The target is PuwD, from Nostocales: MKAMISEQMVQKLVEPSNKKEIPSITEIQDWLIVHMAEMLDISPDEVDVTMLFAEYGLDSAMTVGMIGELEIWLGYSLDPTLVYDYSSIELLSQHIGSVLAANN

The starting binder is a nanobody, numbered sequentially along its chain: QLQLVESGGGLVQPGGSLRLSCEASGFTVSFNIVGWYRQAPGKQRELVAYIYGLDSTKYADSVKGRFTISRDNAKNTVYLQMNSLRPEDTAIYYCAKIDVRSGPGSADYWGKGTPVTVSS

Folding the sequences together gives this model.
Amino acid sequence: MKAMISEQMVQKLVEPSNKKEIPSITEIQDWLIVHMAEMLDISPDEVDVTMLFAEYGLDSAMTVGMIGELEIWLGYSLDPTLVYDYSSIELLSQHIGSVLAANN
Amino acid sequence: QLQLVESGGGLVQPGGSLRLSCEASGFTVSFNIVGWYRQAPGKQRELVAYIYGLDSTKYADSVKGRFTISRDNAKNTVYLQMNSLRPEDTAIYYCAKIDVRSGPGSADYWGKGTPVTVSS
Repeated sequence: MKAMISEQMVQKLVEPSNKKEIPSITEIQDWLIVHMAEMLDISPDEVDVTMLFAEYGLDSAMTVGMIGELEIWLGYSLDPTLVYDYSSIELLSQHIGSVLAANN
Repeated sequence: QLQLVESGGGLVQPGGSLRLSCEASGFTVSFNIVGWYRQAPGKQRELVAYIYGLDSTKYADSVKGRFTISRDNAKNTVYLQMNSLRPEDTAIYYCAKIDVRSGPGSADYWGKGTPVTVSS
């Protein structure tokens, strides 16, 4: 458990928030769409955000690579096993976006 | 309010170079797909290049090897370095926030454009 002071309580004691700018759920989803399209050599408009990663035929190396690039782009550490719990672009982007918003 | 402001267009001789700039406000360039389109007289607007993520780039075949898209995230600005310019590159160049869900040629926002003329 990380020791964090709540932004709401401390912010009024003259400590400004040092929140990192984060992309929205929609911006994360669009990144995933374009990245998936590049990996699969298809047009971005052919990418279905509700389709499971397994249904696209992504192997483990492609999935790990995608999470690694996403981690670097976001500037946050990501558990590469997230794709097994959040197994589509829609589910993954919603989860990541919600976690990042909660940590800001 | 979203804004895209292009600059750097002008008149240049064949074989010359220009660098276009696109300063964005109201959204974060590094979180979006941002790029350049061009429209020559009497032609449809066509995609030239875009940049996204960690400087991942895509180019139209007609400009590969001659044009380079880049960005400076601290300035929220996207650039198009155009080398080895040809008369057929003559067009109005538009910066765009690209909407990947609506297919090629679609954008959420367009700049006003910056004209480029390649002529002797």

Every structure and outcome here is computed: a prediction, not an experiment, settles each verdict.

## Step 1: Serine at 101

In what direction, if any, would serine in place of the binder's Arg101 move binding? Sharply downward, the prediction says. In CDR3, the arginine rests against the target's Thr26, hydrogen-bonds to Gln29 and forms a salt bridge with Asp30. Serine has neither the reach nor the charge for that job, and the variant cannot be placed reliably on the target. The starting sequence remains our working design.

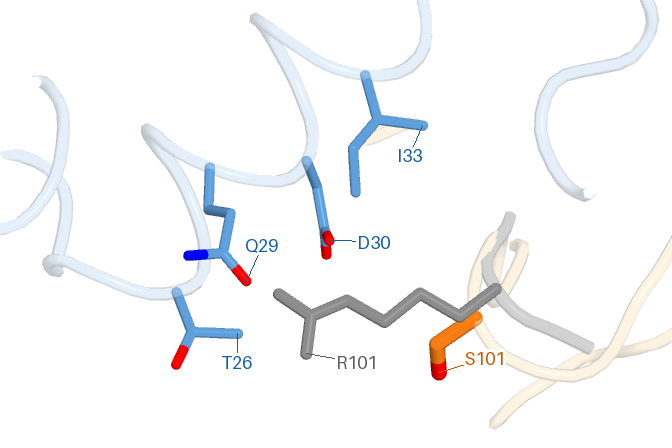
Serine (orange) in place of Arg101 (gray), overlaid on the starting pose, with target Thr26, Gln29 and Asp30 (blue). Each close-up shows one of several predicted models, with close polar atoms joined by dashes; the text follows the consensus of the predictions, so the two can differ.

## Step 2: Proline at 100

Could proline in place of the binder's Val100 boost its hold on the target? Yes, binding is predicted to improve. Proline covers the same target residues as valine, Asp30, Ile33 and Val34, while its CDR3 neighbor Arg101 gains contact with target Ile33. Proline restricts the backbone, so it may steady the loop in a useful shape. Pro100 joins the working design.

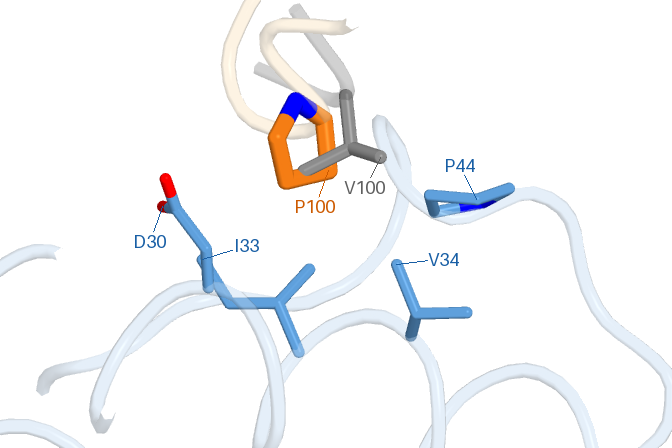
Proline in place of Val100, with target Asp30, Ile33, Val34 and Pro44.

## Step 3: Valine at 101

How would valine in place of Arg101 change the binder's engagement? It weakens the predicted engagement. A small hydrocarbon cannot reproduce arginine's bonds to target Gln29 and Asp30. The binder is modelled in another orientation, with the valine against target Ala54 and Val83. We keep arginine.

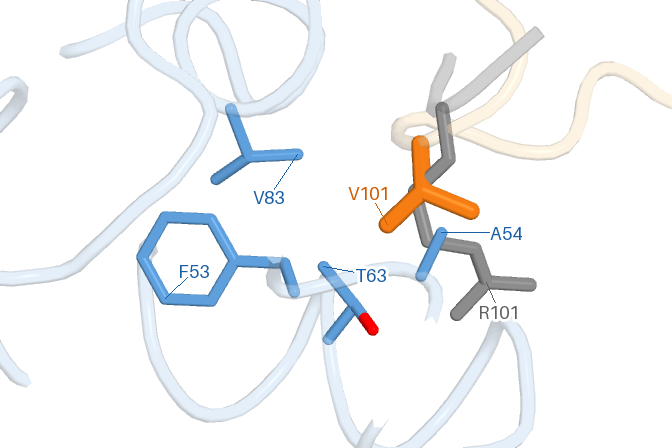
Valine in place of Arg101, overlaid in the variant's pose, with target Phe53, Ala54, Thr63 and Val83.

## Step 4: Histidine at 31

Which way, if any, would histidine in place of the binder's Phe31 move binding? Downward, by prediction. This CDR1 phenylalanine lies against the target's Glu21, Ile22, Pro23 and Glu27. Histidine's smaller, more polar ring probably suits that partly greasy patch less well. The binder sits differently, with histidine only grazing target Ala61 and Val64, and we retain Phe31.

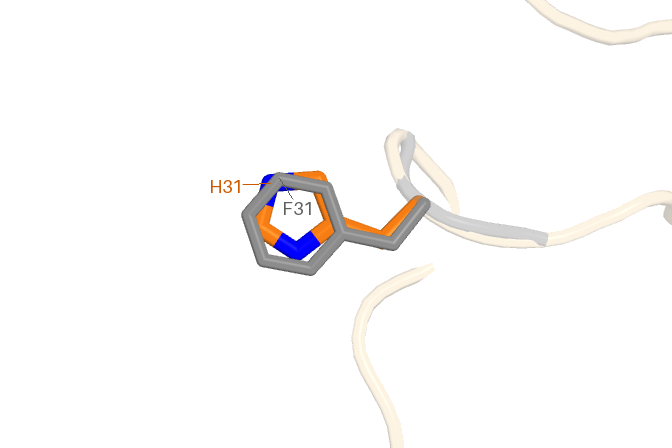
Histidine in place of Phe31, overlaid in the variant's pose, with no target residue near enough to draw.

## Step 5: Asparagine at 52

Could asparagine in place of the binder's Tyr52 boost affinity? No, predicted binding falls steeply. From CDR2, tyrosine spreads over the target's Trp31, Val34 and Glu38 and hydrogen-bonds to that glutamate, whereas asparagine hardly reaches the last two. The binder also shifts: its Thr28 loses a hydrogen bond to target Glu21, and its Ile33 leaves target Asp30 and Val34. The ring seems to help seat CDR1 as well, and it stays.

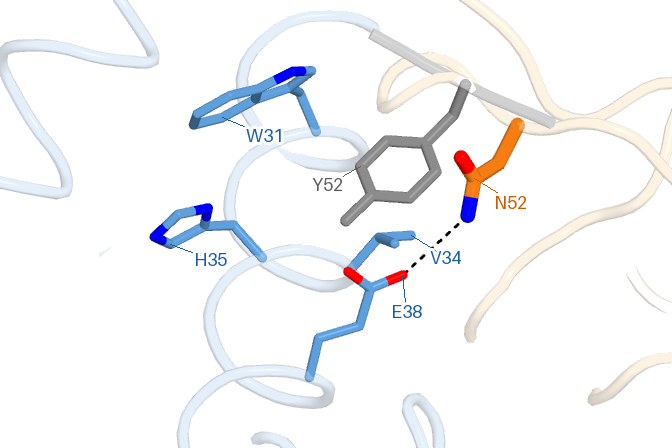
Asparagine in place of Tyr52, with target Trp31, Val34, His35 and Glu38.

## Step 6: Phenylalanine at 30

What would phenylalanine in place of Ser30 do to the binder's engagement? It strengthens the computed engagement. This CDR1 position already makes a backbone hydrogen bond to the target's Trp73. Phenylalanine preserves the bond and adds packing against the tryptophan, a plausible source of the gain. Over in CDR3, the binder's Pro104 also comes to rest on target Asp45. We carry Phe30 forward alongside Pro100.

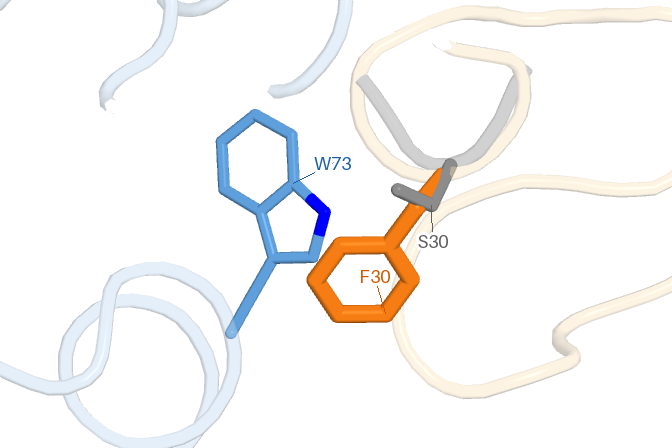
Phenylalanine in place of Ser30, with target Trp73.

## Step 7: Aspartate at 31

In what direction would aspartate in place of the binder's Phe31 move binding? Far downward, as modelled. The ring's partners on the target are now Glu21, Ile22, Pro23, Glu27 and Trp73. Aspartate removes that packing and would bring negative charge near two glutamates. The binder adopts another arrangement, where the aspartate merely brushes target Ala61 and Val64. The working design stands.

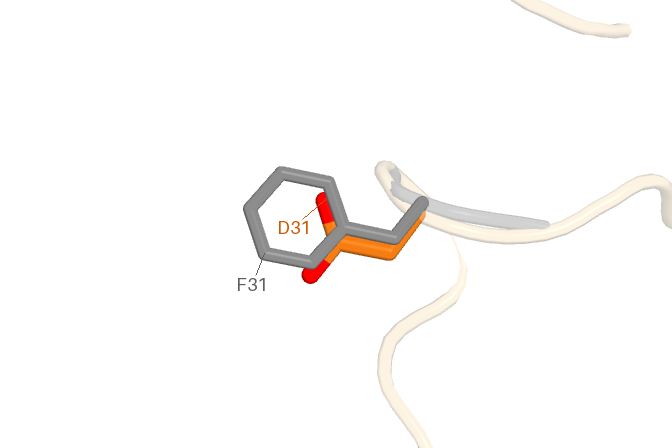
Aspartate in place of Phe31, overlaid in the variant's pose, with no target residue within drawing range.

## Step 8: Serine at 104

Could serine in place of the binder's Pro104 tighten its grip? No, binding is expected to stay about level. Proline leans on the target's Asp45, while serine scarcely meets it. Giving up most of that contact costs little, which suggests it bears little of the load. With no clear gain, we keep proline.

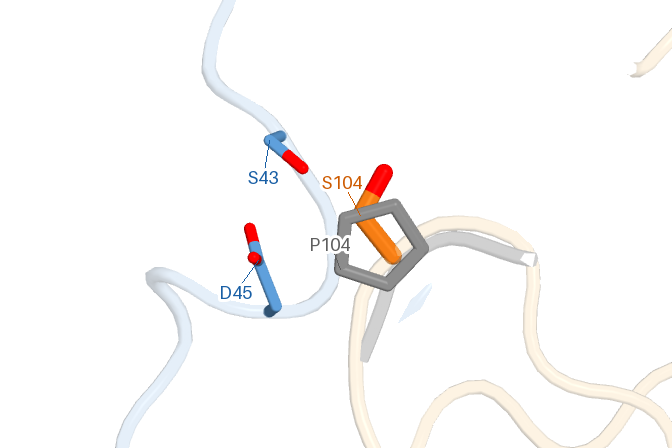
Serine in place of Pro104, with target Ser43 and Asp45.

## Step 9: Glutamate at 100

How would glutamate in place of Pro100 change the binder's engagement? It greatly weakens predicted engagement, and no dependable complex emerges. Proline, like valine before it, offers a compact nonpolar surface to the target's Asp30, Ile33 and Val34. Glutamate would put a charge beside an acid and two hydrophobic side chains, probably a poor match for all three. Pro100 stays.

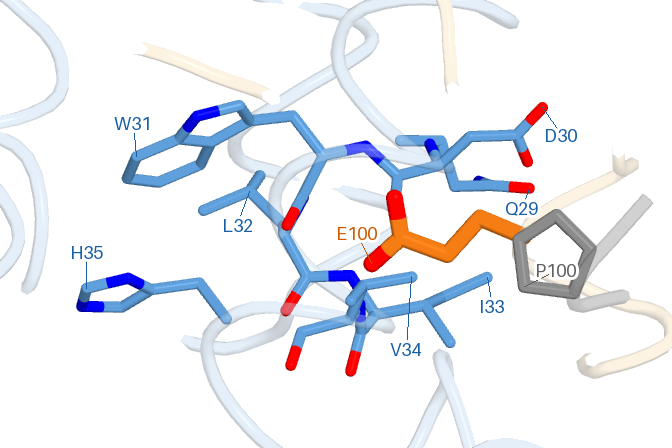
Glutamate in place of Pro100, overlaid on the working design's pose, with the target's Gln29 through His35.

## Step 10: Tyrosine at 101

Where would tyrosine in place of the binder's Arg101 take binding? A long way down, in the prediction. Arginine's packing on target Thr26 and Asp30 disappears, along with its salt bridge. In a different pose, tyrosine contacts target Phe53, Thr63 and Val83 and hydrogen-bonds to the threonine. Bulk apparently cannot stand in for arginine's chemistry, so we set this replacement aside.

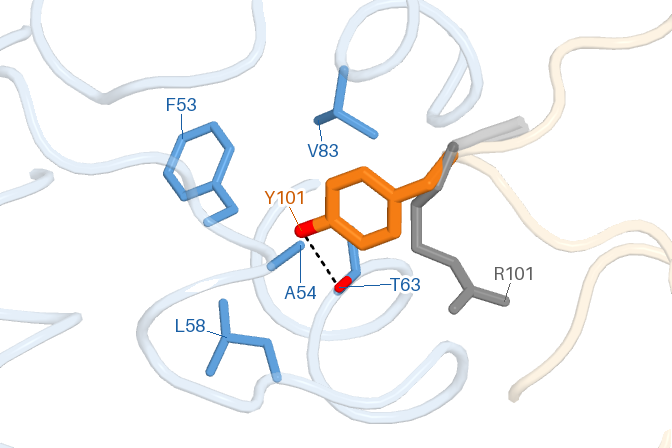
Tyrosine in place of Arg101, overlaid in the variant's pose, with target Phe53, Thr63 and Val83.

## Step 11: Asparagine at 101

Could asparagine in place of the binder's Arg101 raise affinity? No, it is predicted to reduce binding severely. Asparagine can form hydrogen bonds, but it is short and neutral, so the salt bridge to target Asp30 is unavailable. The variant's placement is too uncertain for us to read new contacts, and arginine remains.

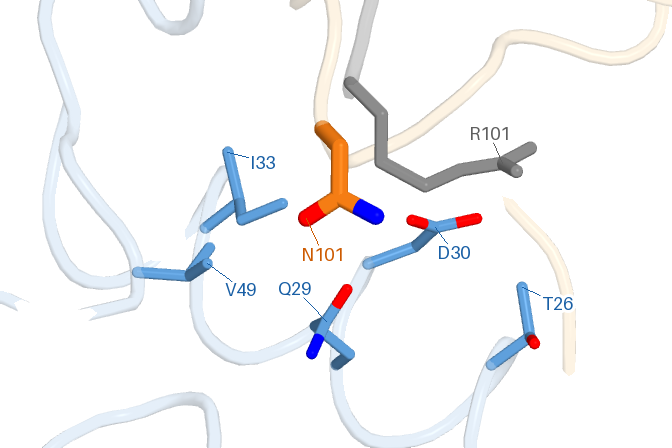
Asparagine in place of Arg101, overlaid on the working design's pose, with target Thr26, Gln29 and Asp30.

## Step 12: Arginine at 30

How would arginine in place of Phe30 alter the binder's engagement? It weakens the modelled engagement. The backbone hydrogen bond to target Trp73 survives, and arginine adds a bond to that residue's backbone, but the ring packing goes. The binder's Pro100 also gains a backbone-to-backbone hydrogen bond with target Asp45. Covering the tryptophan appears to be worth more than these extra bonds, and we keep Phe30.

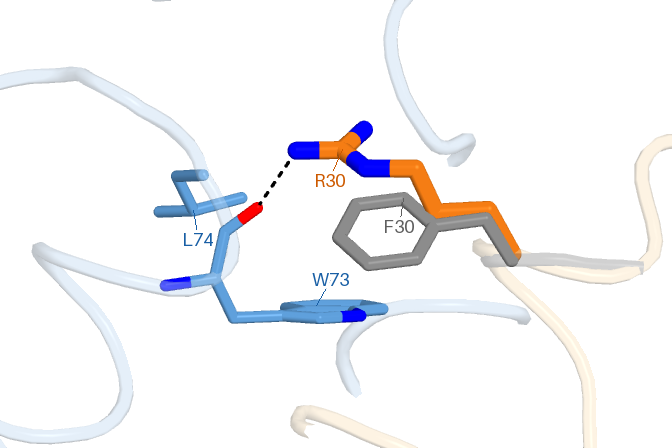
Arginine in place of Phe30, with target Trp73 and Leu74.

## Step 13: Valine at 31

In what direction, if any, would valine in place of the binder's Phe31 shift binding? Steeply downward, by computation, with no trustworthy pose. Valine is hydrophobic, but probably too small to span the target's Glu21, Ile22, Pro23, Glu27 and Trp73 as the ring does. The working design is unchanged.

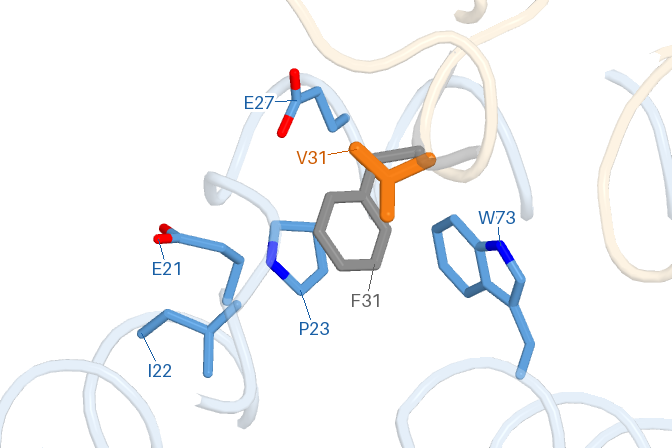
Valine in place of Phe31, overlaid on the working design's pose, with target Glu21, Ile22, Pro23, Glu27 and Trp73.

## Step 14: Lysine at 32

Could lysine in place of the binder's Asn32 strengthen its hold? No, predicted binding drops heavily. This CDR1 asparagine nestles against the target's Glu27 and hydrogen-bonds to it. A positive charge beside a glutamate sounds attractive, yet the variant finds no convincing placement. Fit may matter more here than charge, and Asn32 stays.

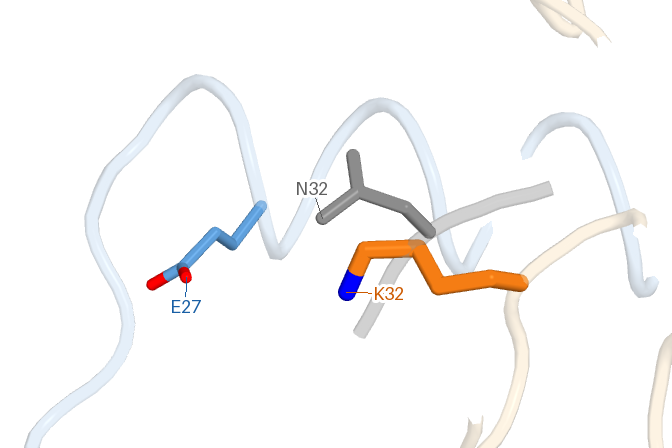
Lysine in place of Asn32, with target Glu27.

## Step 15: Tyrosine at 32

What would tyrosine in place of Asn32 do to the binder's engagement? It leaves computed engagement much weaker. Tyrosine can donate a hydrogen bond, but from the far end of a large ring, which may not fit where asparagine meets target Glu27. No reliable structure is available to check that idea. We retain asparagine.

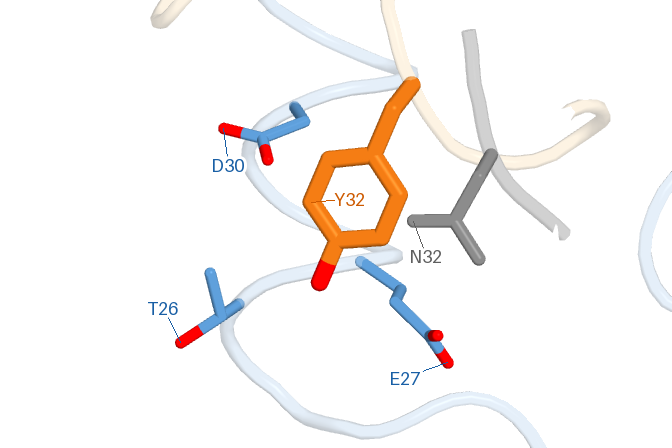
Tyrosine in place of Asn32, with target Thr26, Glu27 and Asp30.

## Step 16: Leucine at 31

Which way would leucine in place of the binder's Phe31 move binding? Far downward, according to the prediction, which leaves the pose unsettled. Leucine comes closer to phenylalanine's size than valine does, but it is branched rather than flat. The patch around target Ile22, Pro23 and Trp73 seems to want an aromatic face as well as greasiness, so Phe31 remains.

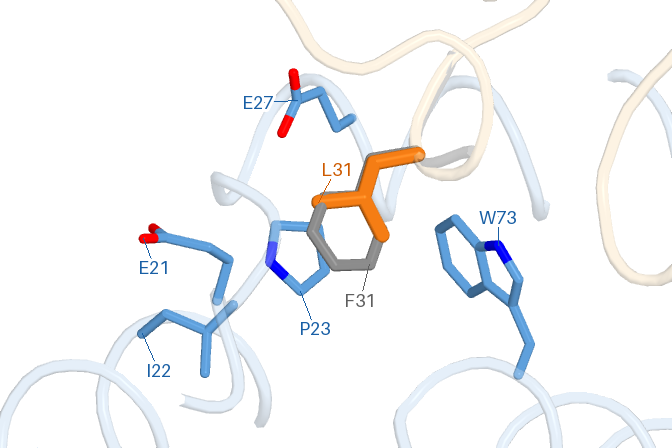
Leucine in place of Phe31, overlaid on the working design's pose, with target Glu21, Ile22, Pro23, Glu27 and Trp73.

## Step 17: Histidine at 32

Could histidine in place of the binder's Asn32 boost affinity? No, binding is expected to fall sharply. Yet histidine both touches the target's Glu27 and hydrogen-bonds to it, just as asparagine does. The contacts do not explain this loss. We keep Asn32.

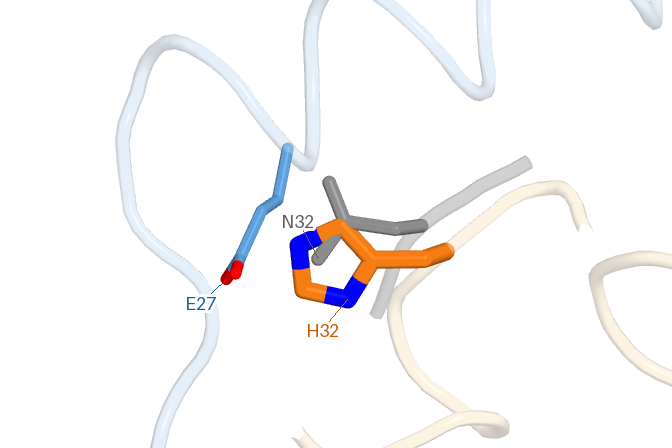
Histidine in place of Asn32, with target Glu27.

## Step 18: Phenylalanine at 53

How would phenylalanine in place of Gly53 change the binder's engagement? It weakens predicted engagement. This CDR2 glycine only skims the target's Trp31 and Trp73, while the ring presses on both, plus Asp30 and Val34. But the binder's Phe30 loses its backbone bond to target Trp73, and the binder's Ile33 loses target Asp30 and Val34. The added bulk seems to displace useful contacts, so glycine stays.

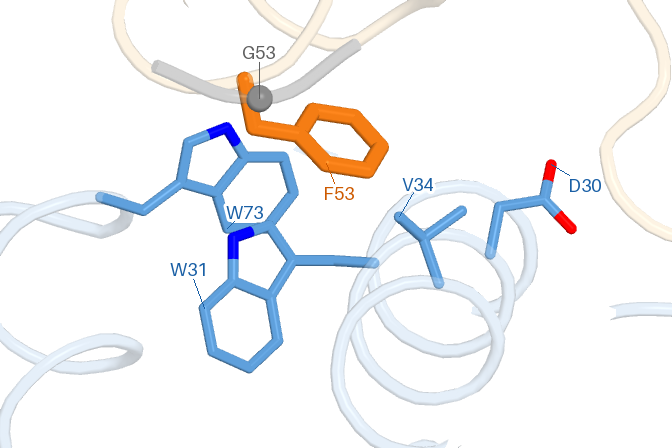
Phenylalanine in place of Gly53, with target Asp30, Trp31, Val34 and Trp73.

## Step 19: Lysine at 101

In what direction, if any, would lysine in place of the binder's Arg101 move binding? Strongly downward, as computed. Lysine keeps the positive charge, but it lies against target Ile33 and Val49, without the packing on Thr26 or the salt bridge to Asp30. Arginine's broad guanidinium group probably supplies a geometry that charge alone cannot. Arg101 is retained.

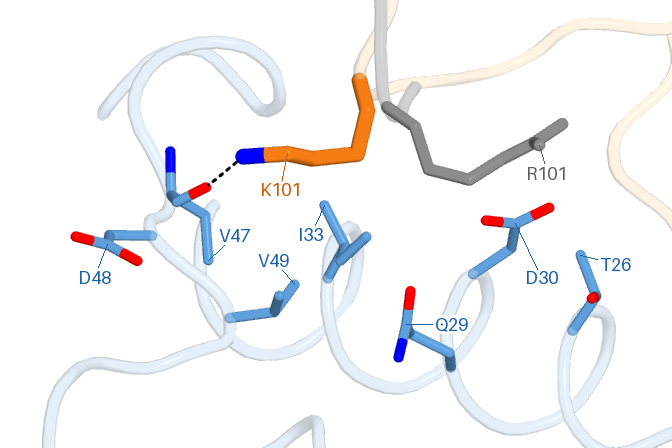
Lysine in place of Arg101, with target Thr26, Asp30, Ile33 and Val49.

## What does PuwD want from a binder?

The best design of the series carries proline in place of Val100 and phenylalanine in place of Ser30. It ranks far above the start, with a confidently predicted interface.

Its sequence is: QLQLVESGGGLVQPGGSLRLSCEASGFTVFFNIVGWYRQAPGKQRELVAYIYGLDSTKYADSVKGRFTISRDNAKNTVYLQMNSLRPEDTAIYYCAKIDPRSGPGSADYWGKGTPVTVSS

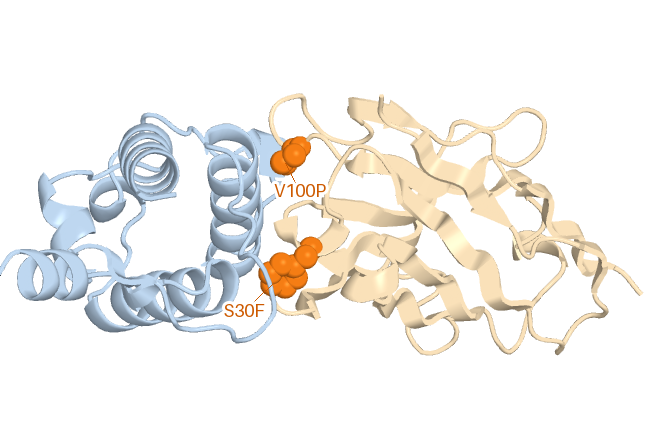
The whole final complex, with the target pale blue, the binder pale orange, and the binder's Phe30 and Pro100 side chains as orange spheres.

The predictions favor a binder that covers the target's helical face from Thr26 to Glu38 and the nearby patch around Pro23 and Trp73. Four binder residues appear to carry the interface: Arg101 for the salt bridge to target Asp30, Phe31 for a flat nonpolar ring against target Ile22 and Pro23, Asn32 for a compact hydrogen bond to target Glu27, and Tyr52 for packing on target Trp31 and Val34 while bonding to Glu38. Around them, the predictions prefer a rigid, nonpolar proline at binder position 100 and an aromatic ring at 30, while 104 accepts either proline or serine.

They disfavor acids at binder positions 31 and 100, where the target is already acidic, and larger side chains at 32 and 53. They also warn against trusting resemblance: lysine for Arg101 and leucine for Phe31 both look conservative, and both carry a large predicted cost.